Edits to a 63-residue minibinder against a DUF1249 domain-containing protein

The target is a DUF1249 domain-containing protein from Gammaproteobacteria, possibly one domain of a longer chain.

Target sequence: MDLANPKTLLRLGRPESFSGLMNLVDENYQRFQRLAPDYPLPFDTAVSRSESDFDLYLTVLERCRYTTTVHLTYRFSAGENTWRADPDVTLRLYHDAGVAEVVDSCRSRCDFLQDIDPQVGGWLQRQHARNLMVYKWLGYLLQHGHGFAMAARPRT
Starting binder: MPFFSLYFFEIYLKFAELAKSSGTNNKEELRELLEEFARAIREGADRRKLVDIVDRMIEILMQ

In silico complex, binder last:
Amino acid sequence: MDLANPKTLLRLGRPESFSGLMNLVDENYQRFQRLAPDYPLPFDTAVSRSESDFDLYLTVLERCRYTTTVHLTYRFSAGENTWRADPDVTLRLYHDAGVAEVVDSCRSRCDFLQDIDPQVGGWLQRQHARNLMVYKWLGYLLQHGHGFAMAARPRT
Amino acid sequence: MPFFSLYFFEIYLKFAELAKSSGTNNKEELRELLEEFARAIREGADRRKLVDIVDRMIEILMQ
């Protein structure tokens, strides 16, 4: 598992620099493209099923000229027709830059300014942690055979 | 259109806001870096240059 490789974590675990963050979000874009390789995404919602992992749910929240925003989650039963989403991740894909960045649920681009940490060190550390978690999770999903390619994952 | 990376423009907006709220003694240097960054984005500078400018701004903001 790539997540267990100490050199991978060391290479990506430089939370004090924007350069380190950029390496991480670049890798997340590549991993997401392996998971869902079609562009533009040919569905608004999709489910990936795996023999060794939980069902994975993908929802396209927004399609813009240079970006796509998706929601990616497992769903666990919480009883009585309710579901708990965990992990519960919103990714903004910047197709011009080849970057996938974890965002809060944001309805517009201008709203990203509302999530500003007044200290840049705190902001950088927070961005690194969120995107590192997604890096590890996307690697796990790929290792367990998840995917949303139209030809590779028939609806069952 | 090749002059204008949306991702780096949003990073510029974030750092412009951080600069306004910063108590740094180096506001003039930070303002000059923001102008350099905006110019580099508009000119389609390579990615390494853009990232280096951001890291230089972070160094100032963390002082």
């Amino acid at each position: 598992m790539d997540l267990a490789n100490p050199k991978t974590l060391l290479r990506l675990g430089r939370p004090e620099s924007f350069s380190g963050l950029m390496n991480l979000v670049d890798e997340n874009y590549q991993r997401f493209q392996r998971l869902a390789p079609d562009y533009p995404l040919p569905f608004d919602t999709a489910v990936s099923r795996s023999e060794s992992d939980f069902d994975l749910y993908l929802t396209v929240l927004e399609r813009c000229r240079y970006t796509t925003t998706v929601h990616l989650t497992y769903r666990f039963s919480a009883g009585e027709n309710t579901w708990r989403a965990d992990p519960d991740v919103t990714l903004r894909l910047y197709h011009d830059a080849g970057v996938a960045e974890v965002v809060d649920s944001c309805r517009s681009r201008c709203d990203f300014l509302q999530d500003i940490d007044p200290q840049v060190g705190g902001w950088l550390q927070r961005q690194h942690a969120r995107n590192l978690m997604v890096y590890k999770w996307l690697g796990y999903l790929l290792q367990h055979g998840h995917g949303f390619a139209m030809a590779a994952r028939p609806r069952t | 259109m090749p002059f204008f990376s949306l991702y780096f423009f949003e990073i510029y907006l974030k750092f412009a806001e951080l600069a306004k709220s910063s108590g740094t003694n180096n506001k003039e240097e930070l303002r000059e870096l923001l102008e350099e960054f905006a110019r580099a984005i508009r000119e389609g500078a390579d990615r390494r240059k853009l990232v280096d400018i951001v890291d230089r701004m972070i160094e100032i903001l963390m002082q």

Every structure and binding outcome here was computed, and none was measured.

1. Step 1 tried Y7L/F8W on the binder's helix 1. With both edits acquired, the complex was predicted to be less stable, so the starting design stayed the current lead. Y7 had packed on the target's F18, M22, Y94, A97 and V99; L7 kept the last three and picked up F112, but lost F18 and M22. W8 still covered F18 and M22, as F8 had. One likely factor is that leucine lacks the aromatic ring tyrosine had offered this greasy patch.

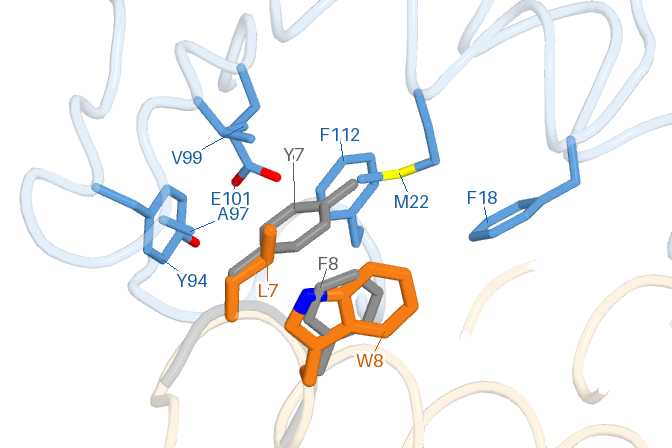
Y7L/F8W on the binder, old side chains in gray and new ones in orange, with target residues including F18, M22, Y94 and F112 in blue. Throughout, dashed lines are the polar contacts of just the one model drawn; the text follows the consensus of the predictions, so the two can differ.

2. Step 2 tried R47K/V51T, both on helix 3. For this variant, binding probably improved, and both edits were carried forward. K47 kept what R47 had: a salt bridge with the target's D26 and an H-bond to the backbone of A97. It also packed on M22. T51 stayed against the target's F18 and S19, as V51 had been. The positive charge facing D26 was preserved, which explains why nothing was lost but not clearly why the design gained.

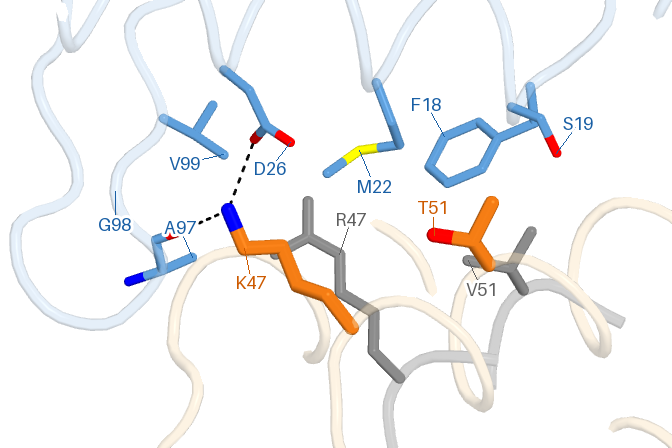
R47K/V51T on the binder, with target residues including F18, S19, M22, D26 and A97.

3. Step 3 tried F15W/D55Q, on helices 1 and 3. The pair was predicted to weaken binding to the target by a large margin, and it was dropped. W15 packed on the target's V120 and W123 just as F15 had. Q55 kept the H-bonds to the backbone of F18 and S19, but lost D55's packing on F18 and its further H-bond to S19. The binder's L18 and M62 also came off V120. The bulkier W15 may have disturbed those neighbours, though the two edits can't be separated.

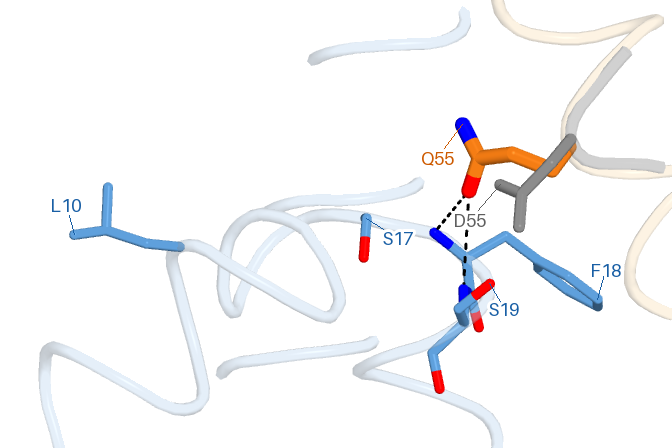
D55Q on the binder, with target residues L10, S17, F18 and S19.

4. Step 4 tried F8M/E17M on helix 1. Carrying both, the binder was, relative to the current lead, badly impaired in predicted binding, so the lead stood. M8 still packed on the target's F18 and M22, and M17 gained L113 where E17 had only grazed I116. Elsewhere, the binder's I58 lost its packing on F18. Swapping an aromatic ring for a flexible chain at position 8 may have cost something, even with the same residues in reach.

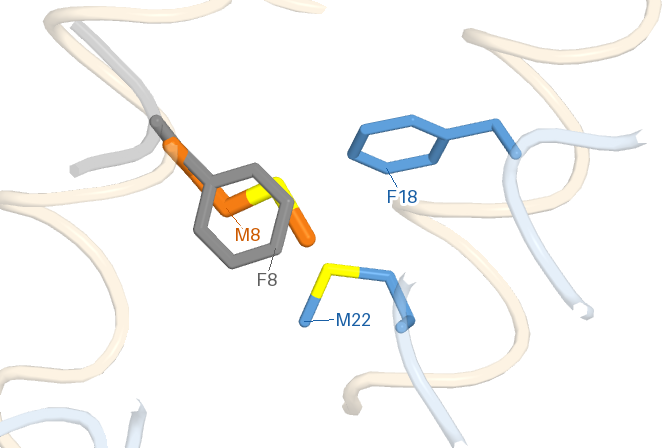
F8M on the binder, with target residues F18 and M22.

5. Step 5 tried E10Q/M62R, on helices 1 and 3. As a variant of the current lead, this was predicted to be a stronger binder of the target, and both edits were carried forward. E10 had H-bonded to the target's Y94 while sitting near E101, another negative charge; Q10 H-bonded to E101 and R107 instead. M62 had packed on V120 and G121, whereas R62 packed on E16 and H-bonded to its backbone. Removing the repulsion at E101 probably helped, but the share owed to each edit is unknown.

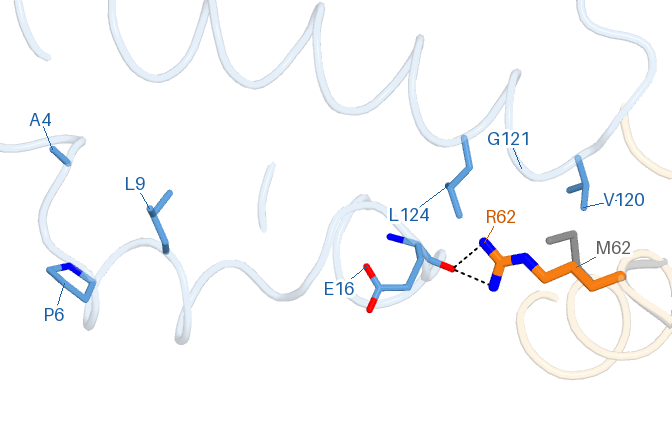
M62R on the binder, with target residues including E16, V120, G121 and L124.

6. Step 6 tried F8M/K14R on helix 1. With these two in place, the complex was expected to be much less stable, and the lead was kept. M8 held the target's M22 but lost F18. R14 still packed on W123, yet the salt bridge K14 had made with D115 was gone. The binder's M1 and P2 also let go of Y66. Less hydrophobic cover over F18 is a plausible part of the cause.

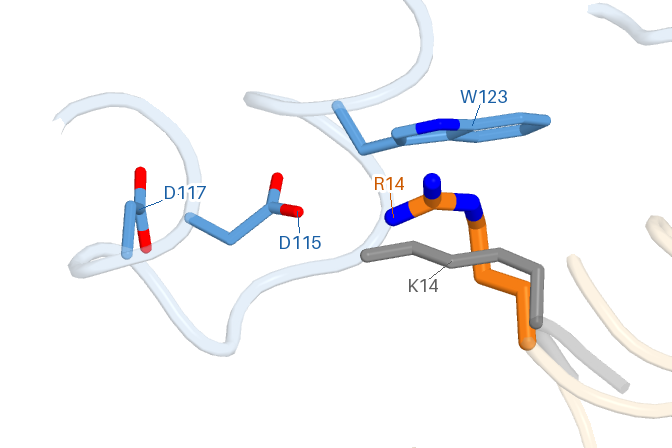
K14R on the binder, with target residues D115, D117 and W123.

7. Step 7 tried F4Y/S5A, in the loop before helix 1. For this variant, binding probably deteriorated, so neither edit was kept. Both positions made only glancing contact with the target beforehand (F4 with D96, S5 with D96 and A97), and little changed there. The visible loss was next door, where the binder's M1 and P2 dropped their contacts with Y66. Those local contacts don't settle which edit was responsible.

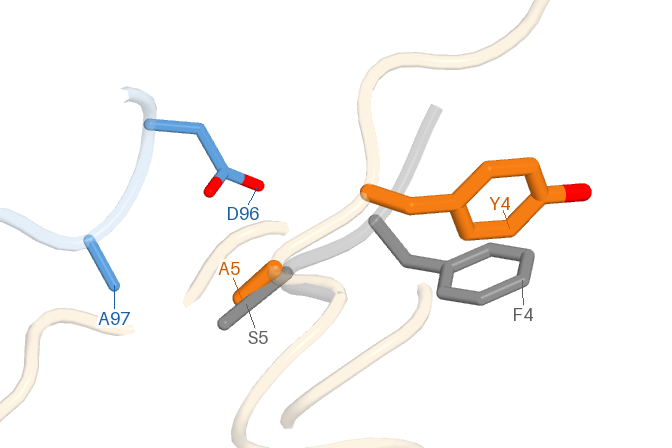
F4Y/S5A on the binder, with target residues D96 and A97.

8. Step 8 tried Y7V/Q10G on helix 1. The pair was predicted to weaken binding to the target severely, and it was rejected. Y7 had packed on the target's F18, M22, Y94 and V99; V7 just grazed Y94. G10 had no side chain to replace Q10's H-bonds to E101 and R107. The whole pose shifted too. Loss of size at both positions probably left the helix poorly anchored.

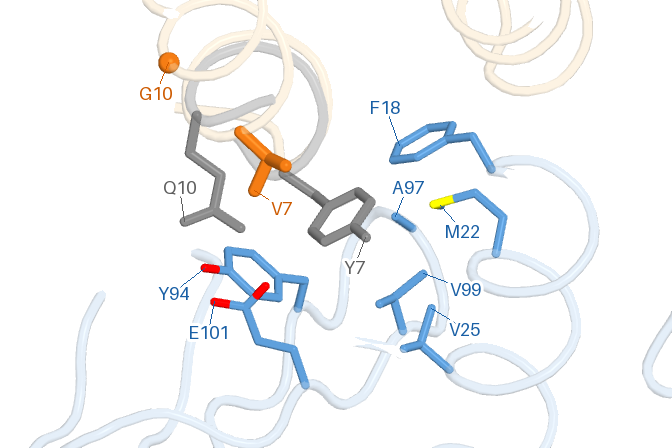
Y7V/Q10G on the binder, with target residues including F18, M22, Y94, V99 and E101.

9. Step 9 tried F8I/K14Y on helix 1. Carrying both, the binder was, relative to the current lead, strongly impaired in predicted binding, and the lead stayed put. I8 lost all steady contact with the target, where F8 had packed on F18 and M22. Y14 did well on paper: it packed on F112, I116 and W123 and H-bonded to the backbone of D117, though K14's salt bridge with D115 went. The smaller side chain at position 8 likely left a gap that Y14 didn't make up for.

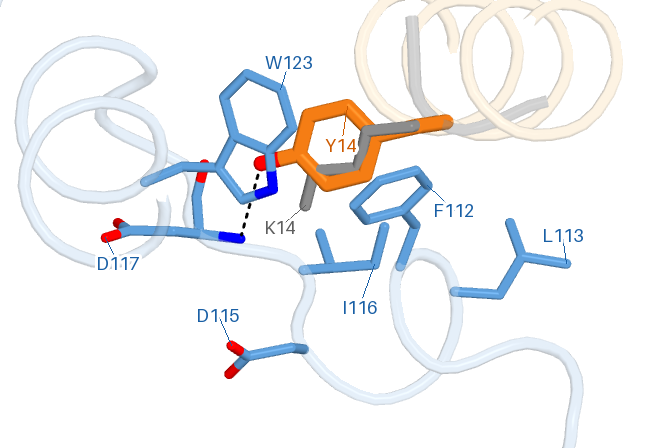
K14Y on the binder, with target residues including F112, D115, I116, D117 and W123.

10. Step 10 tried K47F/R62Y on helix 3. As a variant of the current lead, this was predicted to be a far weaker binder of the target, so K47 and R62 remained. K47 had bridged to the target's D26, and R62 had H-bonded to the backbone of E16. The model could not place either new side chain reliably, so its contacts can't be compared. Still, phenylalanine has no charge to offer D26.

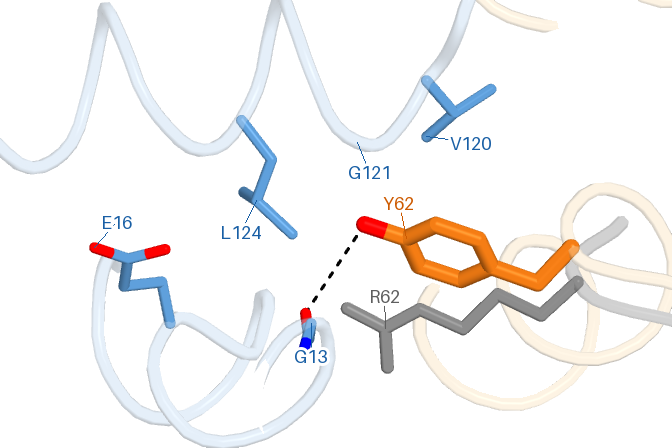
R62Y on the binder, with target residues including E16, V120, G121 and L124.

11. Step 11 tried K47N/L61S, also on helix 3. With both acquired, the complex was predicted to be less stable, and the lead was unchanged. N47 kept the H-bond to the backbone of the target's A97 but lost the salt bridge with D26 and the packing on M22 and A97. S61 still touched V120, as L61 had, but with a smaller, more polar side chain. The missing charge at position 47 is a reasonable suspect.

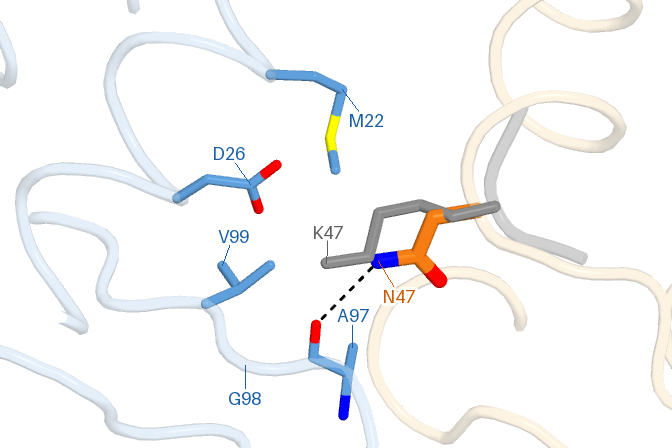
K47N on the binder, with target residues including M22, D26 and A97.

12. Step 12 tried P2F/T51Y, in the N-terminal loop and helix 3. For this variant, binding probably got worse, and it was not adopted. Y51 gained contacts, adding packing and an H-bond with the target's D26 to T51's packing on F18, S19 and M22. F2, however, lost P2's hold on Y66 and D96, the pose shifted, and the binder's F8 came away from F18 and M22. The larger Y51 may have pushed the helices out of place.

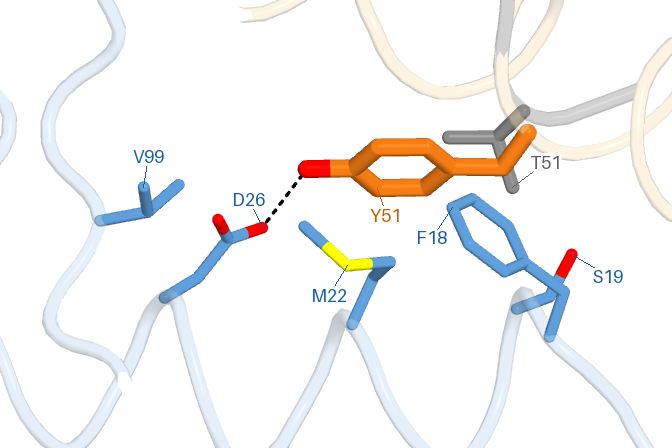
T51Y on the binder, with target residues including F18, S19, M22 and D26.

13. Step 13 tried L6F/K47E, on helices 1 and 3. The pair was predicted to weaken binding to the target, leaving the lead as it was. F6 kept L6's packing on the target's Y66 and Y94 and its backbone H-bond to D96, and it added T67. E47 still packed on M22, but it lost the salt bridge and put a negative charge near the negative D26. That repulsion is the likeliest problem, although L6F was not tested without it.

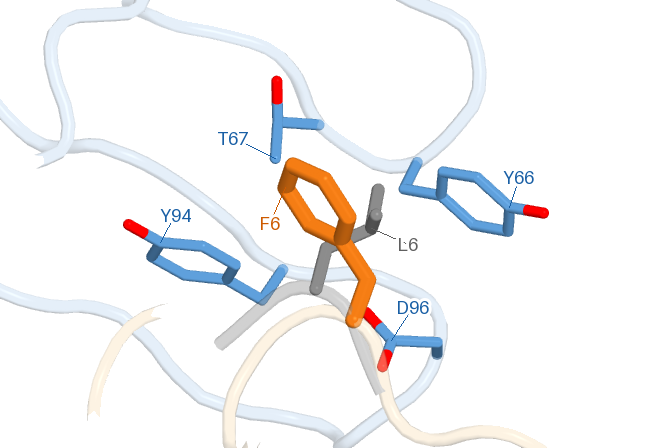
L6F on the binder, with target residues Y66, T67, Y94 and D96.

14. Step 14 tried P2H/K14R, in the loop and helix 1. Carrying both, the binder was, relative to the current lead, impaired in predicted binding, so neither was taken up. H2 lost P2's packing on the target's Y66 and D96, and the binder's L6 lost its packing on Y66 and its backbone H-bond to D96. R14 stayed on W123 but again made no salt bridge with D115. The looser N-terminal end probably mattered.

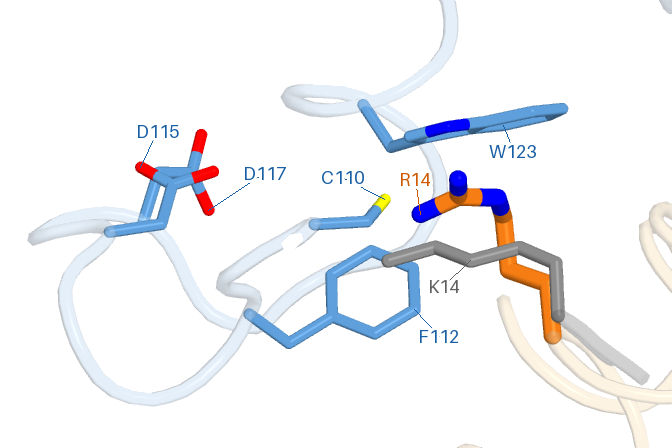
K14R on the binder, with target residues including F112, D115, D117 and W123.

15. Step 15 tried S5A/Q10A, in the loop and helix 1. As a variant of the current lead, this was predicted to be a much weaker binder of the target, and it was set aside. A5 still only grazed D96. A10 had no steady contact, so Q10's H-bonds to the target's E101 and R107 disappeared. Alanine cannot make side-chain H-bonds, which probably accounts for some of the loss.

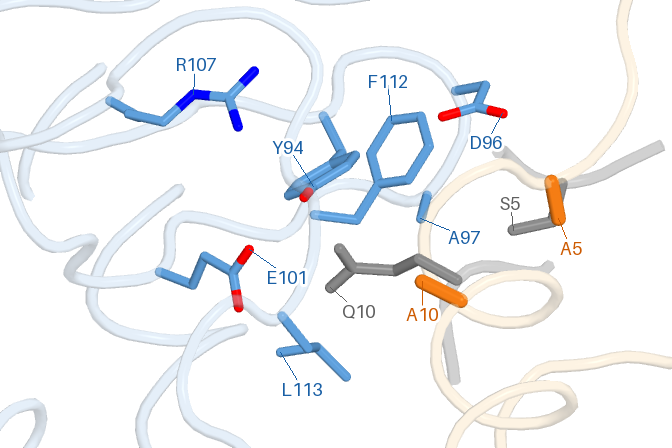
S5A/Q10A on the binder, with target residues including Y94, D96, E101 and R107.

16. Step 16 tried Q10R/K14V on helix 1. With both edits, the complex was predicted to be about as stable as before, so the lead was retained. R10 formed a salt bridge with the target's E101, H-bonded to Y94 and packed on Y94 and F112, but sat near the like-charged R92. V14 gave up K14's salt bridge with D115 and packed on F112, I116 and W123. Gains and losses seem to have roughly cancelled.

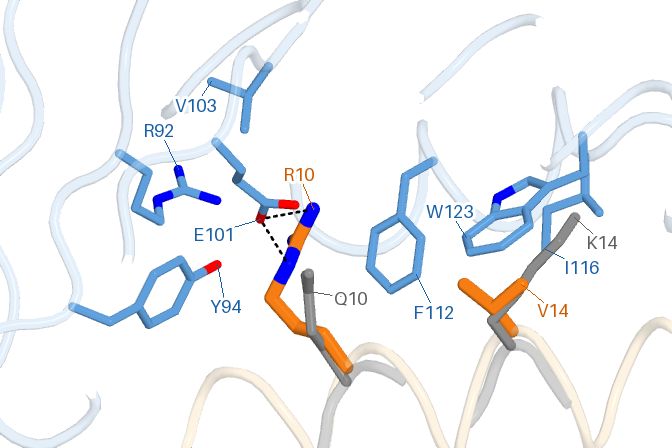
Q10R/K14V on the binder, with target residues including R92, Y94, E101, F112 and W123.

17. Step 17 tried F15Y/K47R, on helices 1 and 3. For this variant, binding probably deteriorated sharply, and the lead held. Y15 kept the target's V120 but lost W123, which F15 had also covered. R47 kept the salt bridge with D26, the H-bond to the backbone of A97 and the packing on M22, losing only A97's packing. The added polar hydroxyl at position 15 may have suited this hydrophobic spot poorly.

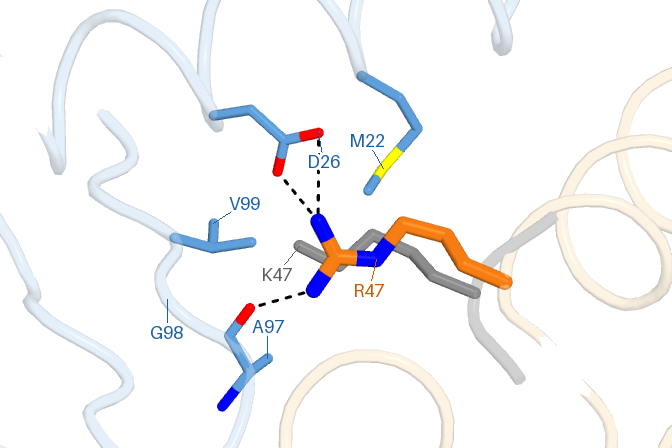
K47R on the binder, with target residues including M22, D26 and A97.

18. Step 18 tried L18R/T51N, on helices 1 and 3. The pair was predicted to weaken binding to the target by a wide margin, and it was discarded. R18 moved off the target's V120, where L18 had packed, and onto I116. N51 kept all of T51's packing on F18, S19 and M22. A charged side chain is probably a poor replacement for leucine beside V120.

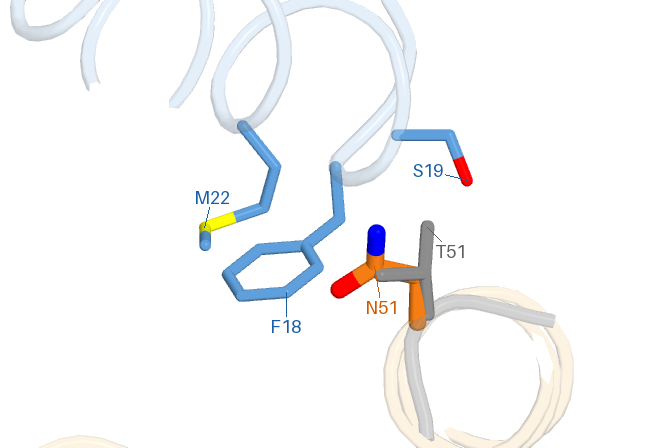
T51N on the binder, with target residues F18, S19 and M22.

19. Step 19 tried K14V/F15T on helix 1. Carrying both, the binder was, relative to the current lead, impaired in predicted binding, and the edits were not kept. V14 packed on the target's F112, I116 and W123 in place of K14's contacts with D115 and W123. T15 made no steady contact, so F15's packing on V120 and W123 was lost. Threonine is probably too small and polar to fill that place.

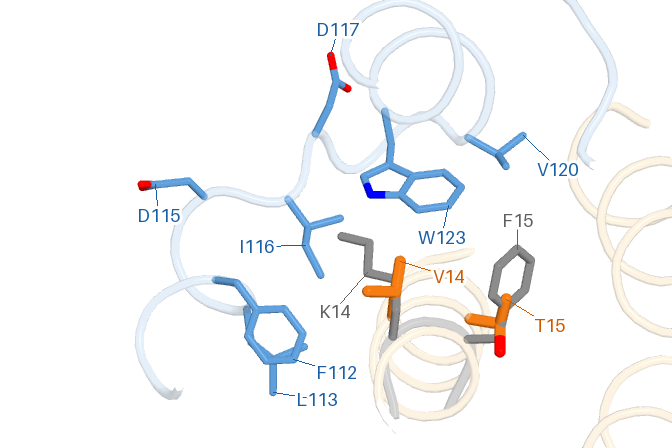
K14V/F15T on the binder, with target residues including F112, D115, I116, V120 and W123.

The overall best was the design from step 5, which carries R47K/V51T/E10Q/M62R and was predicted to bind far better than the starting one.

Final binder: MPFFSLYFFQIYLKFAELAKSSGTNNKEELRELLEEFARAIREGADKRKLTDIVDRMIEILRQ

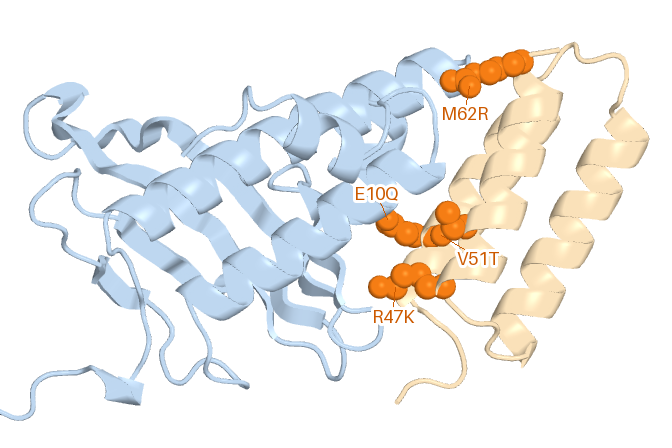
The whole final complex, with the target in pale blue, the binder in pale orange and the side chains that differ from the start as orange spheres.

So what does this target want from a binder? The predictions favor large hydrophobic side chains on helix 1. Y7 and F8 covered the target's F18 and M22, and every replacement tried at either position came in a losing pair. F15 belongs over V120 and W123, where tryptophan, tyrosine and threonine all fared worse in their pairs, and L18 should probably stay hydrophobic beside V120.

Position 10 needs a polar side chain that can reach E101: glutamine did well, arginine held level in its pair, and glycine and alanine went with large losses. Position 14 is more forgiving, since valine was tolerated once, though K14's salt bridge with D115 is a sensible default.

On helix 3, keep a positive charge at position 47 for D26, preferably lysine, and avoid a negative one. Threonine at 51, aspartate at 55, leucine at 61 and arginine at 62 are the safest choices so far. At the N-terminal end, P2 is best left alone.

Every step changed two residues at once, so these single-position lessons are inferences. Keeping the same contacts was also no guarantee of keeping the predicted binding.